A lone tyrosine marks the edge of this binding site, the only aromatic side chain in a patch otherwise made of small, greasy and acidic residues. The target is dihydroneopterin aldolase from a member of the Verrucomicrobiota, an enzyme of folate biosynthesis. The binder is a miniprotein of three helices. Structures and binding effects alike are computed here, not measured, and either may be wrong.

Target sequence: MTDTIEIRKLRVTTHIGVPDEERAAPQELLLSIVMTPQASFRHLGDDIAQTVDYYAVSLELEALAAEKPRKLIETLAADVADHLLSHHPLRRVDVLVEKFILPNTECVAVRTVREKVA

Starting design: GSAARRRARSAYRAFLAVAKMQKRRFIRLVRASSSSSERKAYVRQFRRVLEVLSKFAYDRASTGRQRERVRRRREKIMDAFLRAVGQ

In silico complex, binder last:
């Protein structure tokens, strides 16, 4: 059985884009994260200290997005996955980044799925 | 090196930017609260918000001086928040 914790459509502000002019202005992106913790929900003992703190995760991702400009949303997705696996007891992360730049689509999105190498 | 110092400065600025936005949000929440226990809960929650954000910058700091700067700034932001909400 694989338990997951999700953060859906987290709004972050970042400087993103290949053109210098686009990257100079802040943009809002949406991050959606599916996290597979190393521990089963049934073994948490109803103790917040035993689970992944999704509120802390959301704040960390806001800070990560604001930390530096990036050209590619692929880079942001990879940085998010690396951060989550390095700082939280997760076995697997699924990171979706949505960017709203094309007039005839809902968004452009990239997705990366990473598993911790044991 | 100089790359590590640049990354540390960027993380520090990100900490400040997000903390400023969160401070404004929590001031509004405390001021809109109708009970003492609700206000106290928001104050505790904002303190935890600062702990998370400052840790982000602290972990990326390249020197002890930069880590101390993060710690001092966290305290100043918390103090300003408490003054703004009358706590």
């Amino acid at each position: 059985m694989t338990d997951t914790i999700e953060i859906r459509k987290l709004r972050v502000t970042t400087h993103i884009g290949v053109p210098d002019e686009e990257r100079a202005a802040p943009q809002e992106l949406l991050l959606s994260i599916v996290m597979t913790p190393q521990a089963s929900f049934r073994h948490l003992g109803d103790d917040i200290a035993q689970t992944v703190d999704y509120y802390a995760v959301s704040l960390e991702l806001e800070a990560l997005a604001a930390e530096k400009p990036r050209k590619l949303i692929e880079t942001l997705a990879a940085d998010v996955a690396d951060h989550l696996l390095s700082h939280h007891p997760l076995r697997r992360v699924d990171v979706l980044v949505e960017k709203f730049i094309l007039p005839n689509t809902e968004c452009v999105a990239v997705r990366t799925v990473r598993e911790k190498v044991a | 090196g100089s790359a590590a110092r640049r990354r540390a400065r960027s993380a520090y600025r990100a900490f400040l930017a997000v903390a400023k936005m969160q401070k404004r949000r929590f001031i509004r929440l405390v001021r809109a609260s109708s009970s003492s226990s609700e206000r106290k809960a928001y104050v505790r929650q904002f303190r935890r918000v600062l702990e998370v954000l400052s840790k982000f910058a602290y972990d990326r700091a390249s020197t002890g001086r930069q880590r101390e700067r993060v710690r001092r700034r966290r305290e100043k932001i918390m103090d300003a928040f408490l003054r703004a909400v009358g706590q």

The tyrosine is the target's Tyr55. Beside it in the helical part of the site lie Ala56, Leu59, Ala63, Leu64 and Ala66, interspersed with the acids Glu60, Glu62 and Glu67; Asp53 sits in a neighboring loop. The binder meets this surface with its first two helices. From helix 1, Ser10, Ala14, Val18 and Gln22 lie against the target. From helix 2, Gln45, Val49, Val52, Leu53 and Phe56 cover Tyr55 and the nonpolar strip, while Arg48 and Arg60 form salt bridges with the target's Asp53 and Glu67. Each design below is compared with the baseline, the best design so far, which at first is the starting design.

## Arg44→Ala

The design with Arg44→Ala is probably indistinguishable from the baseline. Binder residue 44 lies in helix 2, and its long, charged arginine has no lasting contact with the target. The small, neutral alanine has none either. With nothing at the interface gained or lost, a flat prediction is unsurprising. Arg44 stays in the baseline.

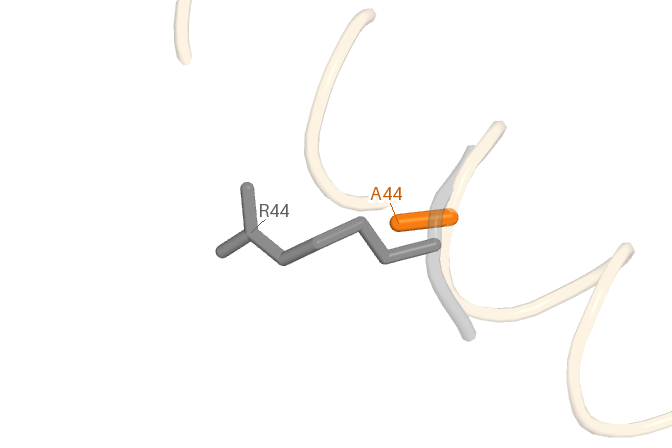
Arg44→Ala in close-up, with the old side chain in gray, the new one in orange and blue reserved for target residues, none of which is near enough to be drawn. Only one of the repeated predictions is pictured each time, with dashes for its possible hydrogen bonds; the description keeps to bonds found in a majority of the models.

## Val52→Ile

According to the prediction, Val52→Ile makes the binder no better or worse at holding the target. Val52, in helix 2, lies against the target's Ala56 and Leu59, and isoleucine rests on the same pair. Both side chains are nonpolar and similar in size, which probably explains why the exchange matters so little. The baseline keeps valine.

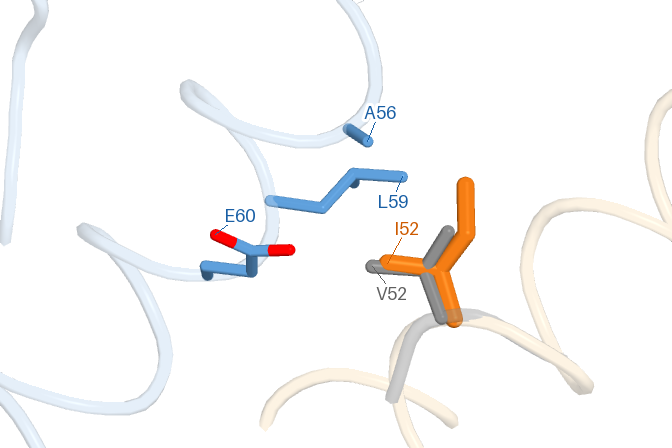
Val52→Ile beside the target's Ala56, Leu59 and Glu60.

## Ala11→Val/Arg48→Ser

Modelling of Ala11→Val/Arg48→Ser suggests much poorer binding to the target. In the baseline, Ala11 on helix 1 only grazes the target's Glu67, whereas Arg48 on helix 2 holds Asp53 through a salt bridge. The altered design has no reliably modelled position on the target, so its new contacts cannot be described. Serine carries no charge with which to replace that salt bridge, a plausible contributor, but the pair was made together and the blame cannot be divided. Both original residues remain.

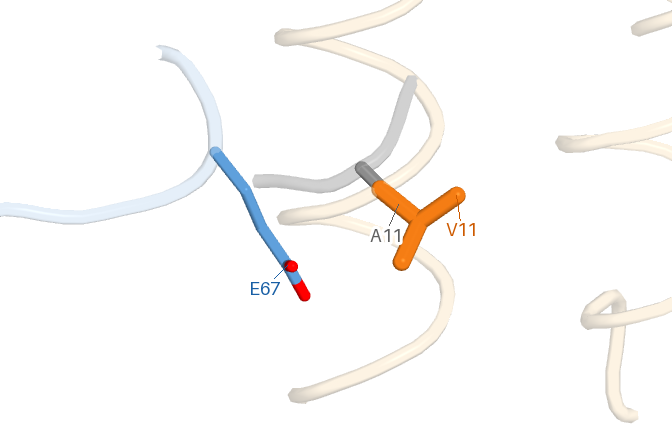
Ala11→Val beside the target's Glu67.

## Val52→Tyr

The predicted binding call for Val52→Tyr against the target is a large loss. This is the helix 2 position that rests on the target's Ala56 and Leu59, where isoleucine was tolerated. With tyrosine, the model no longer settles on a dependable placement of the binder. A likely reason is size: the bulky ring may not fit where a compact side chain does. Valine is retained.

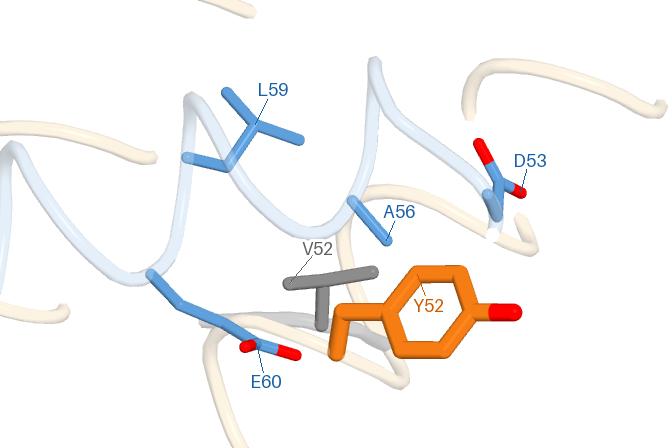
Val52→Tyr beside the target's Asp53, Ala56, Leu59 and Glu60.

## Arg25→His

There is reason to expect that Arg25→His makes binding to the target weaker. Arg25, in helix 1, has only a marginal contact with the target's Tyr55; histidine has no lasting contact at all. Histidine is shorter and carries less positive charge, so it may offer less to Tyr55 and its acidic surroundings. The lost contact is slight, however, and may not be the whole explanation. Arginine stays.

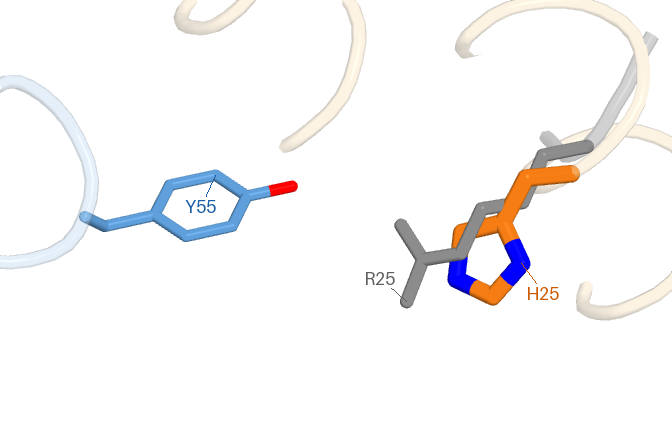
Arg25→His beside the target's Tyr55.

## Arg7→Lys

Once Arg7→Lys is made, the predicted interaction with the target is preserved as in the baseline. Residue 7, on helix 1, grazes the target's Glu67 as arginine and does the same as lysine. Both are long and positively charged, which suits an acidic neighbor, so the lack of any clear change is reasonable. Arginine remains in the baseline.

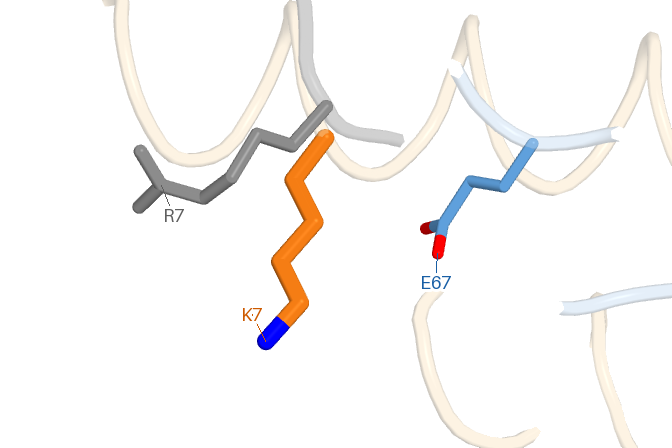
Arg7→Lys beside the target's Glu67.

## Leu53→Phe

The design with Leu53→Phe is probably much looser than the baseline. Leu53, in helix 2, presses against the target's Leu59, one nonpolar side chain on another. Phenylalanine is nonpolar too, yet the model finds no trustworthy placement for the altered binder. Greasiness alone is evidently not enough here; the larger, flat ring may be too big for the space leucine occupies. Leucine is kept.

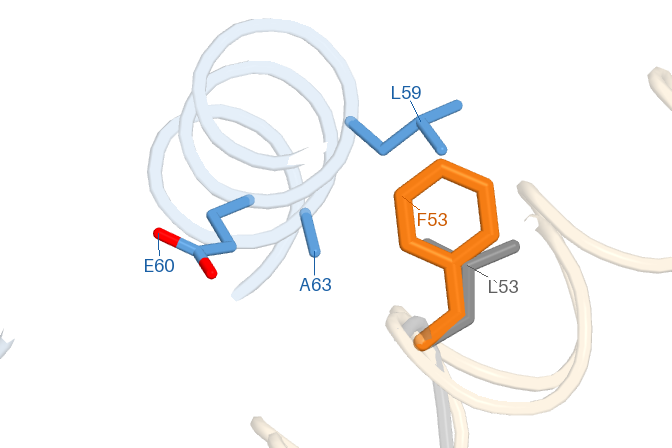
Leu53→Phe, laid onto the earlier design's pose, beside the target's Leu59, Glu60 and Ala63.

## Val49→Tyr/Phe56→Leu

According to the prediction, Val49→Tyr/Phe56→Leu makes the binder much worse at holding the target. Both positions are in helix 2. Val49 covers the target's Tyr55 and Leu59, while Phe56 reaches Ala63, Leu64 and Glu67. After the change, the binder's position on the target is too uncertain to read individual contacts. One substitution adds bulk and the other removes an aromatic ring; either could be harmful, and this design cannot separate them. The baseline is unchanged.

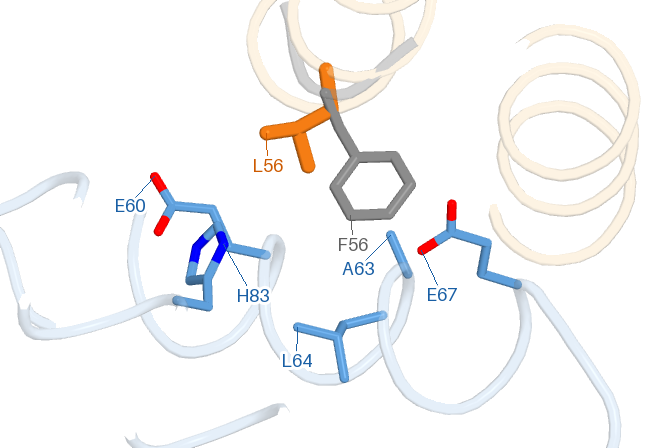
Phe56→Leu beside the target's Glu60, Ala63, Leu64, Glu67 and His83.

## Gln22→His

Modelling of Gln22→His suggests far better binding to the target. Gln22, on helix 1, lies against the target's Leu59. Histidine keeps that contact and adds a hydrogen bond to Glu62. A polar ring that can also carry positive charge is well matched to an acid, so the new bond is a reasonable source of the predicted gain. His22 is carried forward into the baseline.

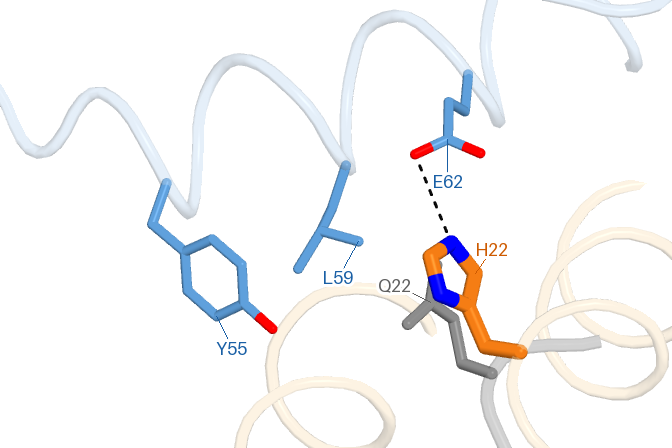
Gln22→His beside the target's Tyr55, Leu59 and Glu62.

## Val52→Ala

The predicted binding call for Val52→Ala against the target is a loss, though not among the largest. Alanine still touches the same target residues as valine, Ala56 and Leu59. What shrinks is the side chain itself, and it probably covers less of the nonpolar surface. Together with the isoleucine and tyrosine results, this points to a position that favors a middling size. Valine stays.

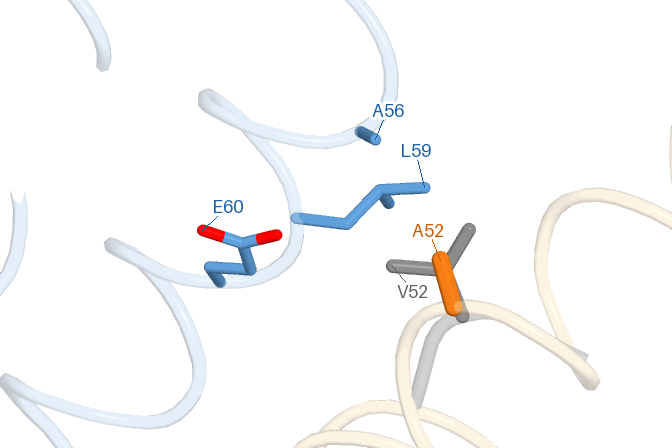
Val52→Ala beside the target's Ala56, Leu59 and Glu60.

## Arg71→Asp

There is reason to expect that Arg71→Asp makes binding to the target neither stronger nor weaker. The position is in helix 3, away from the interface, and neither side chain forms a lasting contact with the target. Even a reversal of charge seems to matter little here, presumably because no target residue is close enough to feel it strongly. Arginine is kept.

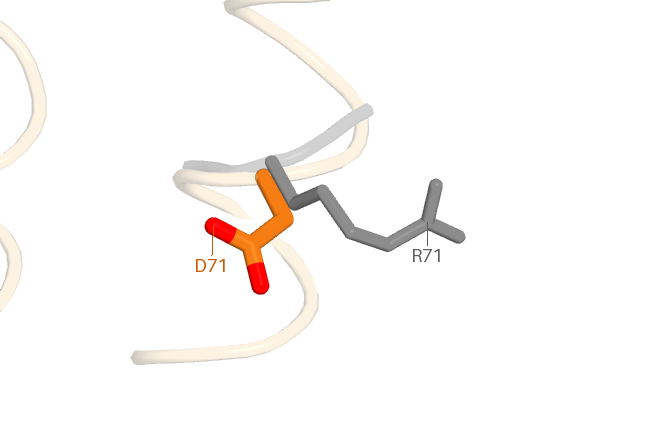
Arg71→Asp, with no target residue near enough to be drawn.

## Gln45→Leu

Once Gln45→Leu is made, the predicted interaction with the target is preserved as in the baseline. Gln45, in helix 2, lies against the target's Tyr55 and forms a hydrogen bond to it. Leucine, which has no polar group to offer, loses that bond and keeps only a faint contact. On helix 1, Ala14 also loses its contact with the target's Ala63. The contacts do not explain why these losses leave the prediction level. Glutamine remains.

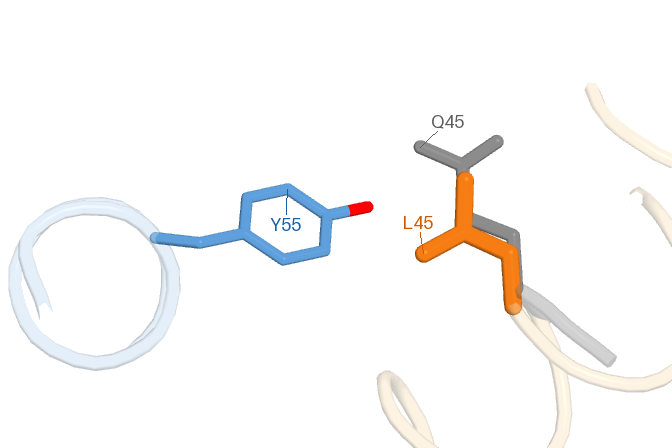
Gln45→Leu beside the target's Tyr55.

## Ala14→Ile

The design with Ala14→Ile is probably much looser than the baseline. Ala14 sits on helix 1 against the target's Ala63, Ala66 and Glu67, small side chain to small side chain for the most part. With isoleucine, no dependable placement on the target emerges. The extra bulk may hold the two surfaces apart where alanine lets them approach. Alanine is retained.

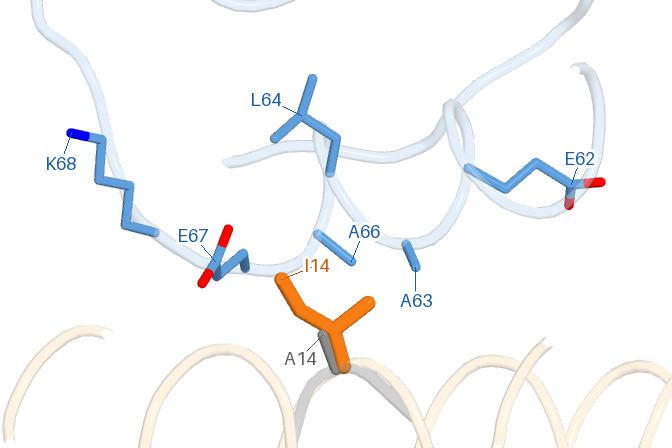
Ala14→Ile, laid onto the earlier design's pose, beside the target's Glu62, Ala63, Leu64, Ala66, Glu67 and Lys68.

## Gln45→Val/Val49→Phe

According to the prediction, Gln45→Val/Val49→Phe makes the binder much worse at holding the target. Val45 still lies against the target's Tyr55 but gives up glutamine's hydrogen bond. Phe49 touches Tyr55 and Leu59, just as Val49 did. Leucine at 45 lost the same bond without a predicted penalty, so the bulkier ring at 49 comes under more suspicion, though the pair does not prove it. The baseline keeps both original residues.

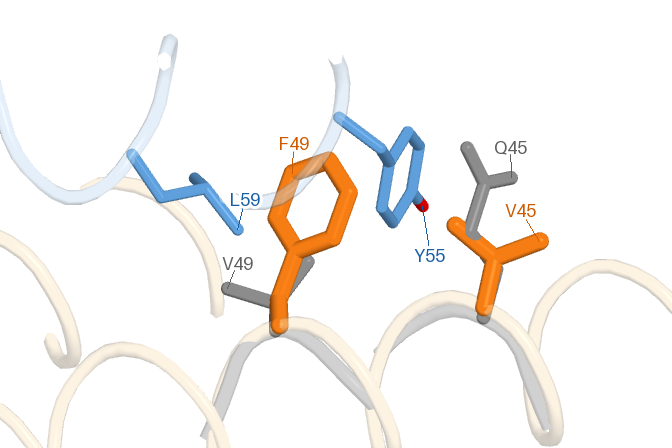
Gln45→Val/Val49→Phe beside the target's Tyr55 and Leu59.

## Ala11→Gly

Modelling of Ala11→Gly suggests better binding to the target. On helix 1, glycine grazes the target's Glu67 much as alanine did. The visible difference is across the interface on helix 2, where Arg60 now nestles against Glu67 as well as forming its salt bridge. Removing a side chain may give that closer approach some room. Gly11 joins His22 in the baseline.

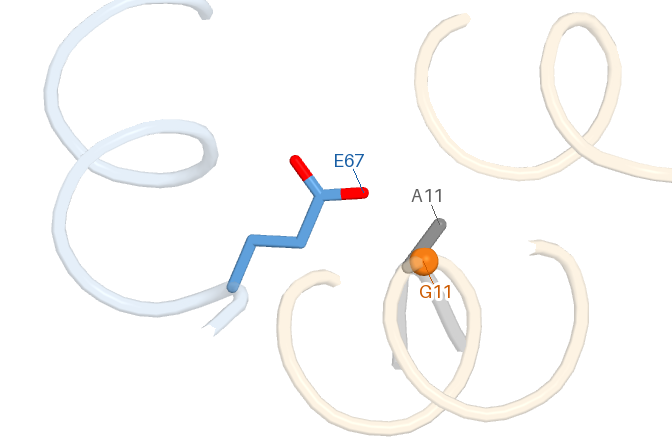
Ala11→Gly beside the target's Glu67.

## Ser54→Gly

The predicted binding call for Ser54→Gly against the target is no change. Residue 54 is in helix 2, among residues that touch the target, but has no lasting contact of its own either as serine or as glycine. The loss of a small polar group that meets nothing on the target fits the level result. Serine stays.

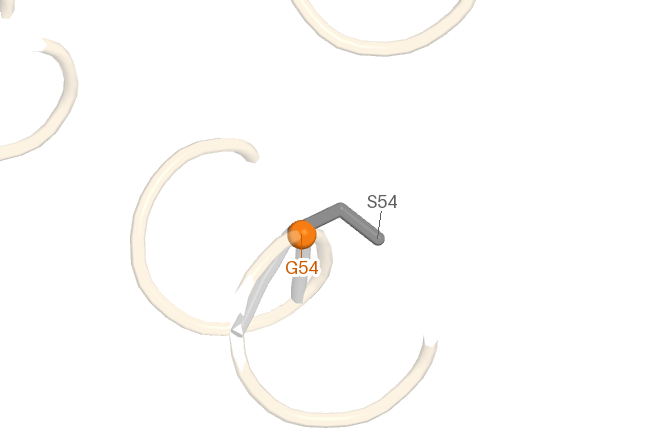
Ser54→Gly, with no target residue near enough to be drawn.

## Phe26→His/Val49→Ala

There is reason to expect that Phe26→His/Val49→Ala makes binding to the target stronger. On helix 1, His26 keeps the marginal contact with the target's Tyr55 that Phe26 had. On helix 2, Ala49 still rests on Tyr55 and Leu59, and the backbone of Gln45 gains a hydrogen bond to Tyr55. The smaller residue at 49 may permit a closer fit, but the substitutions came together and their shares are unknown. Both are carried forward.

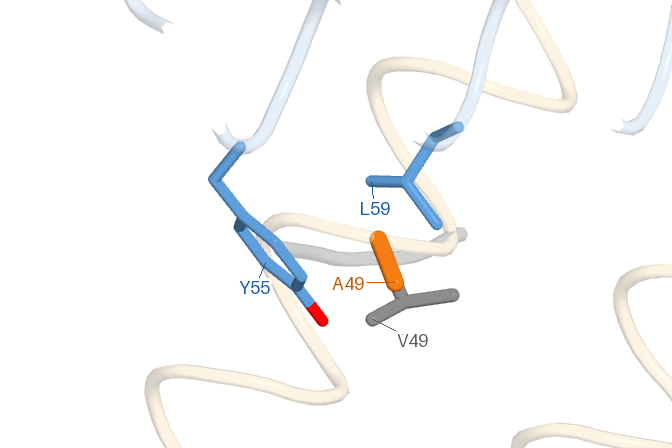
Val49→Ala beside the target's Tyr55 and Leu59.

## Phe56→Val

Once Phe56→Val is made, the interaction with the target is predicted to be undermined. Phe56, in helix 2, covers the target's Ala63, Leu64 and Glu67. Valine reaches only Ala63 and Glu60, and Ala14 on helix 1 loses its contact with Ala63. The smaller side chain probably leaves nonpolar surface uncovered. Phenylalanine stays.

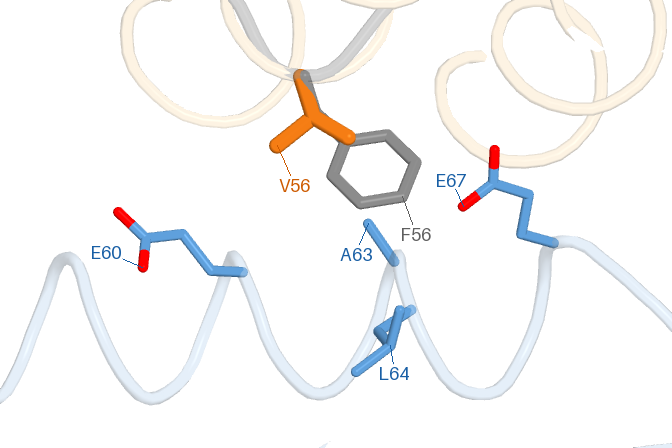
Phe56→Val beside the target's Glu60, Ala63, Leu64 and Glu67.

## The final design

The overall best is the design carrying Gln22→His, Ala11→Gly and Phe26→His/Val49→Ala, predicted to bind far better than the starting design.

Final design: GSAARRRARSGYRAFLAVAKMHKRRHIRLVRASSSSSERKAYVRQFRRALEVLSKFAYDRASTGRQRERVRRRREKIMDAFLRAVGQ

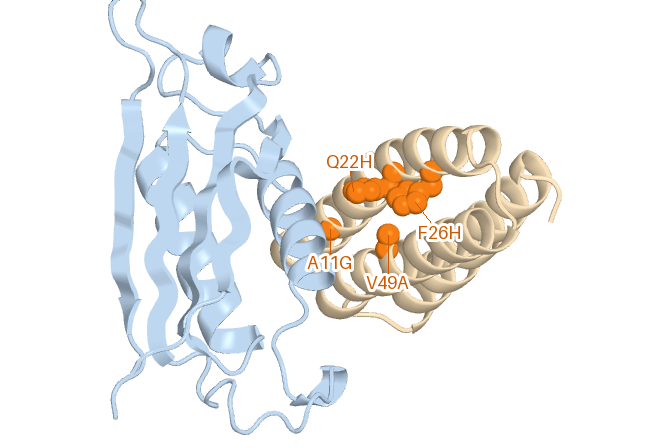
The whole final complex, with the target in pale blue, the binder in pale orange and the side chains that differ from the start as orange spheres.

## What this target wants from a binder

The predictions favor two helices that fit closely over the strip from Tyr55 to Glu67, with side chains sized to each position. On helix 2, position 52 favors valine or isoleucine: alanine fares worse and tyrosine far worse. Position 53 favors leucine over phenylalanine, whereas position 56 favors phenylalanine over valine.

Small residues suit the tight places. Alanine at 14 is strongly preferred to isoleucine, and glycine at 11 improves on alanine. Alanine at 49 belongs to a favorable pair, while tyrosine and phenylalanine there appear only in unfavorable ones, so the case for a small residue is suggestive, not settled.

The target's acids call for polar or positive partners. Histidine at 22, reaching Glu62, accompanies the clearest gain, and arginine at 25 is favored over histidine. Arg48 and Arg60 form salt bridges with Asp53 and Glu67 and are sensible to keep, although neither was tested alone. Position 45 tolerates leucine despite the lost hydrogen bond.

What to avoid, above all, is added bulk at 14, 52 or 53. Changes at 44, 54 and 71, away from direct contact, are predicted to matter little.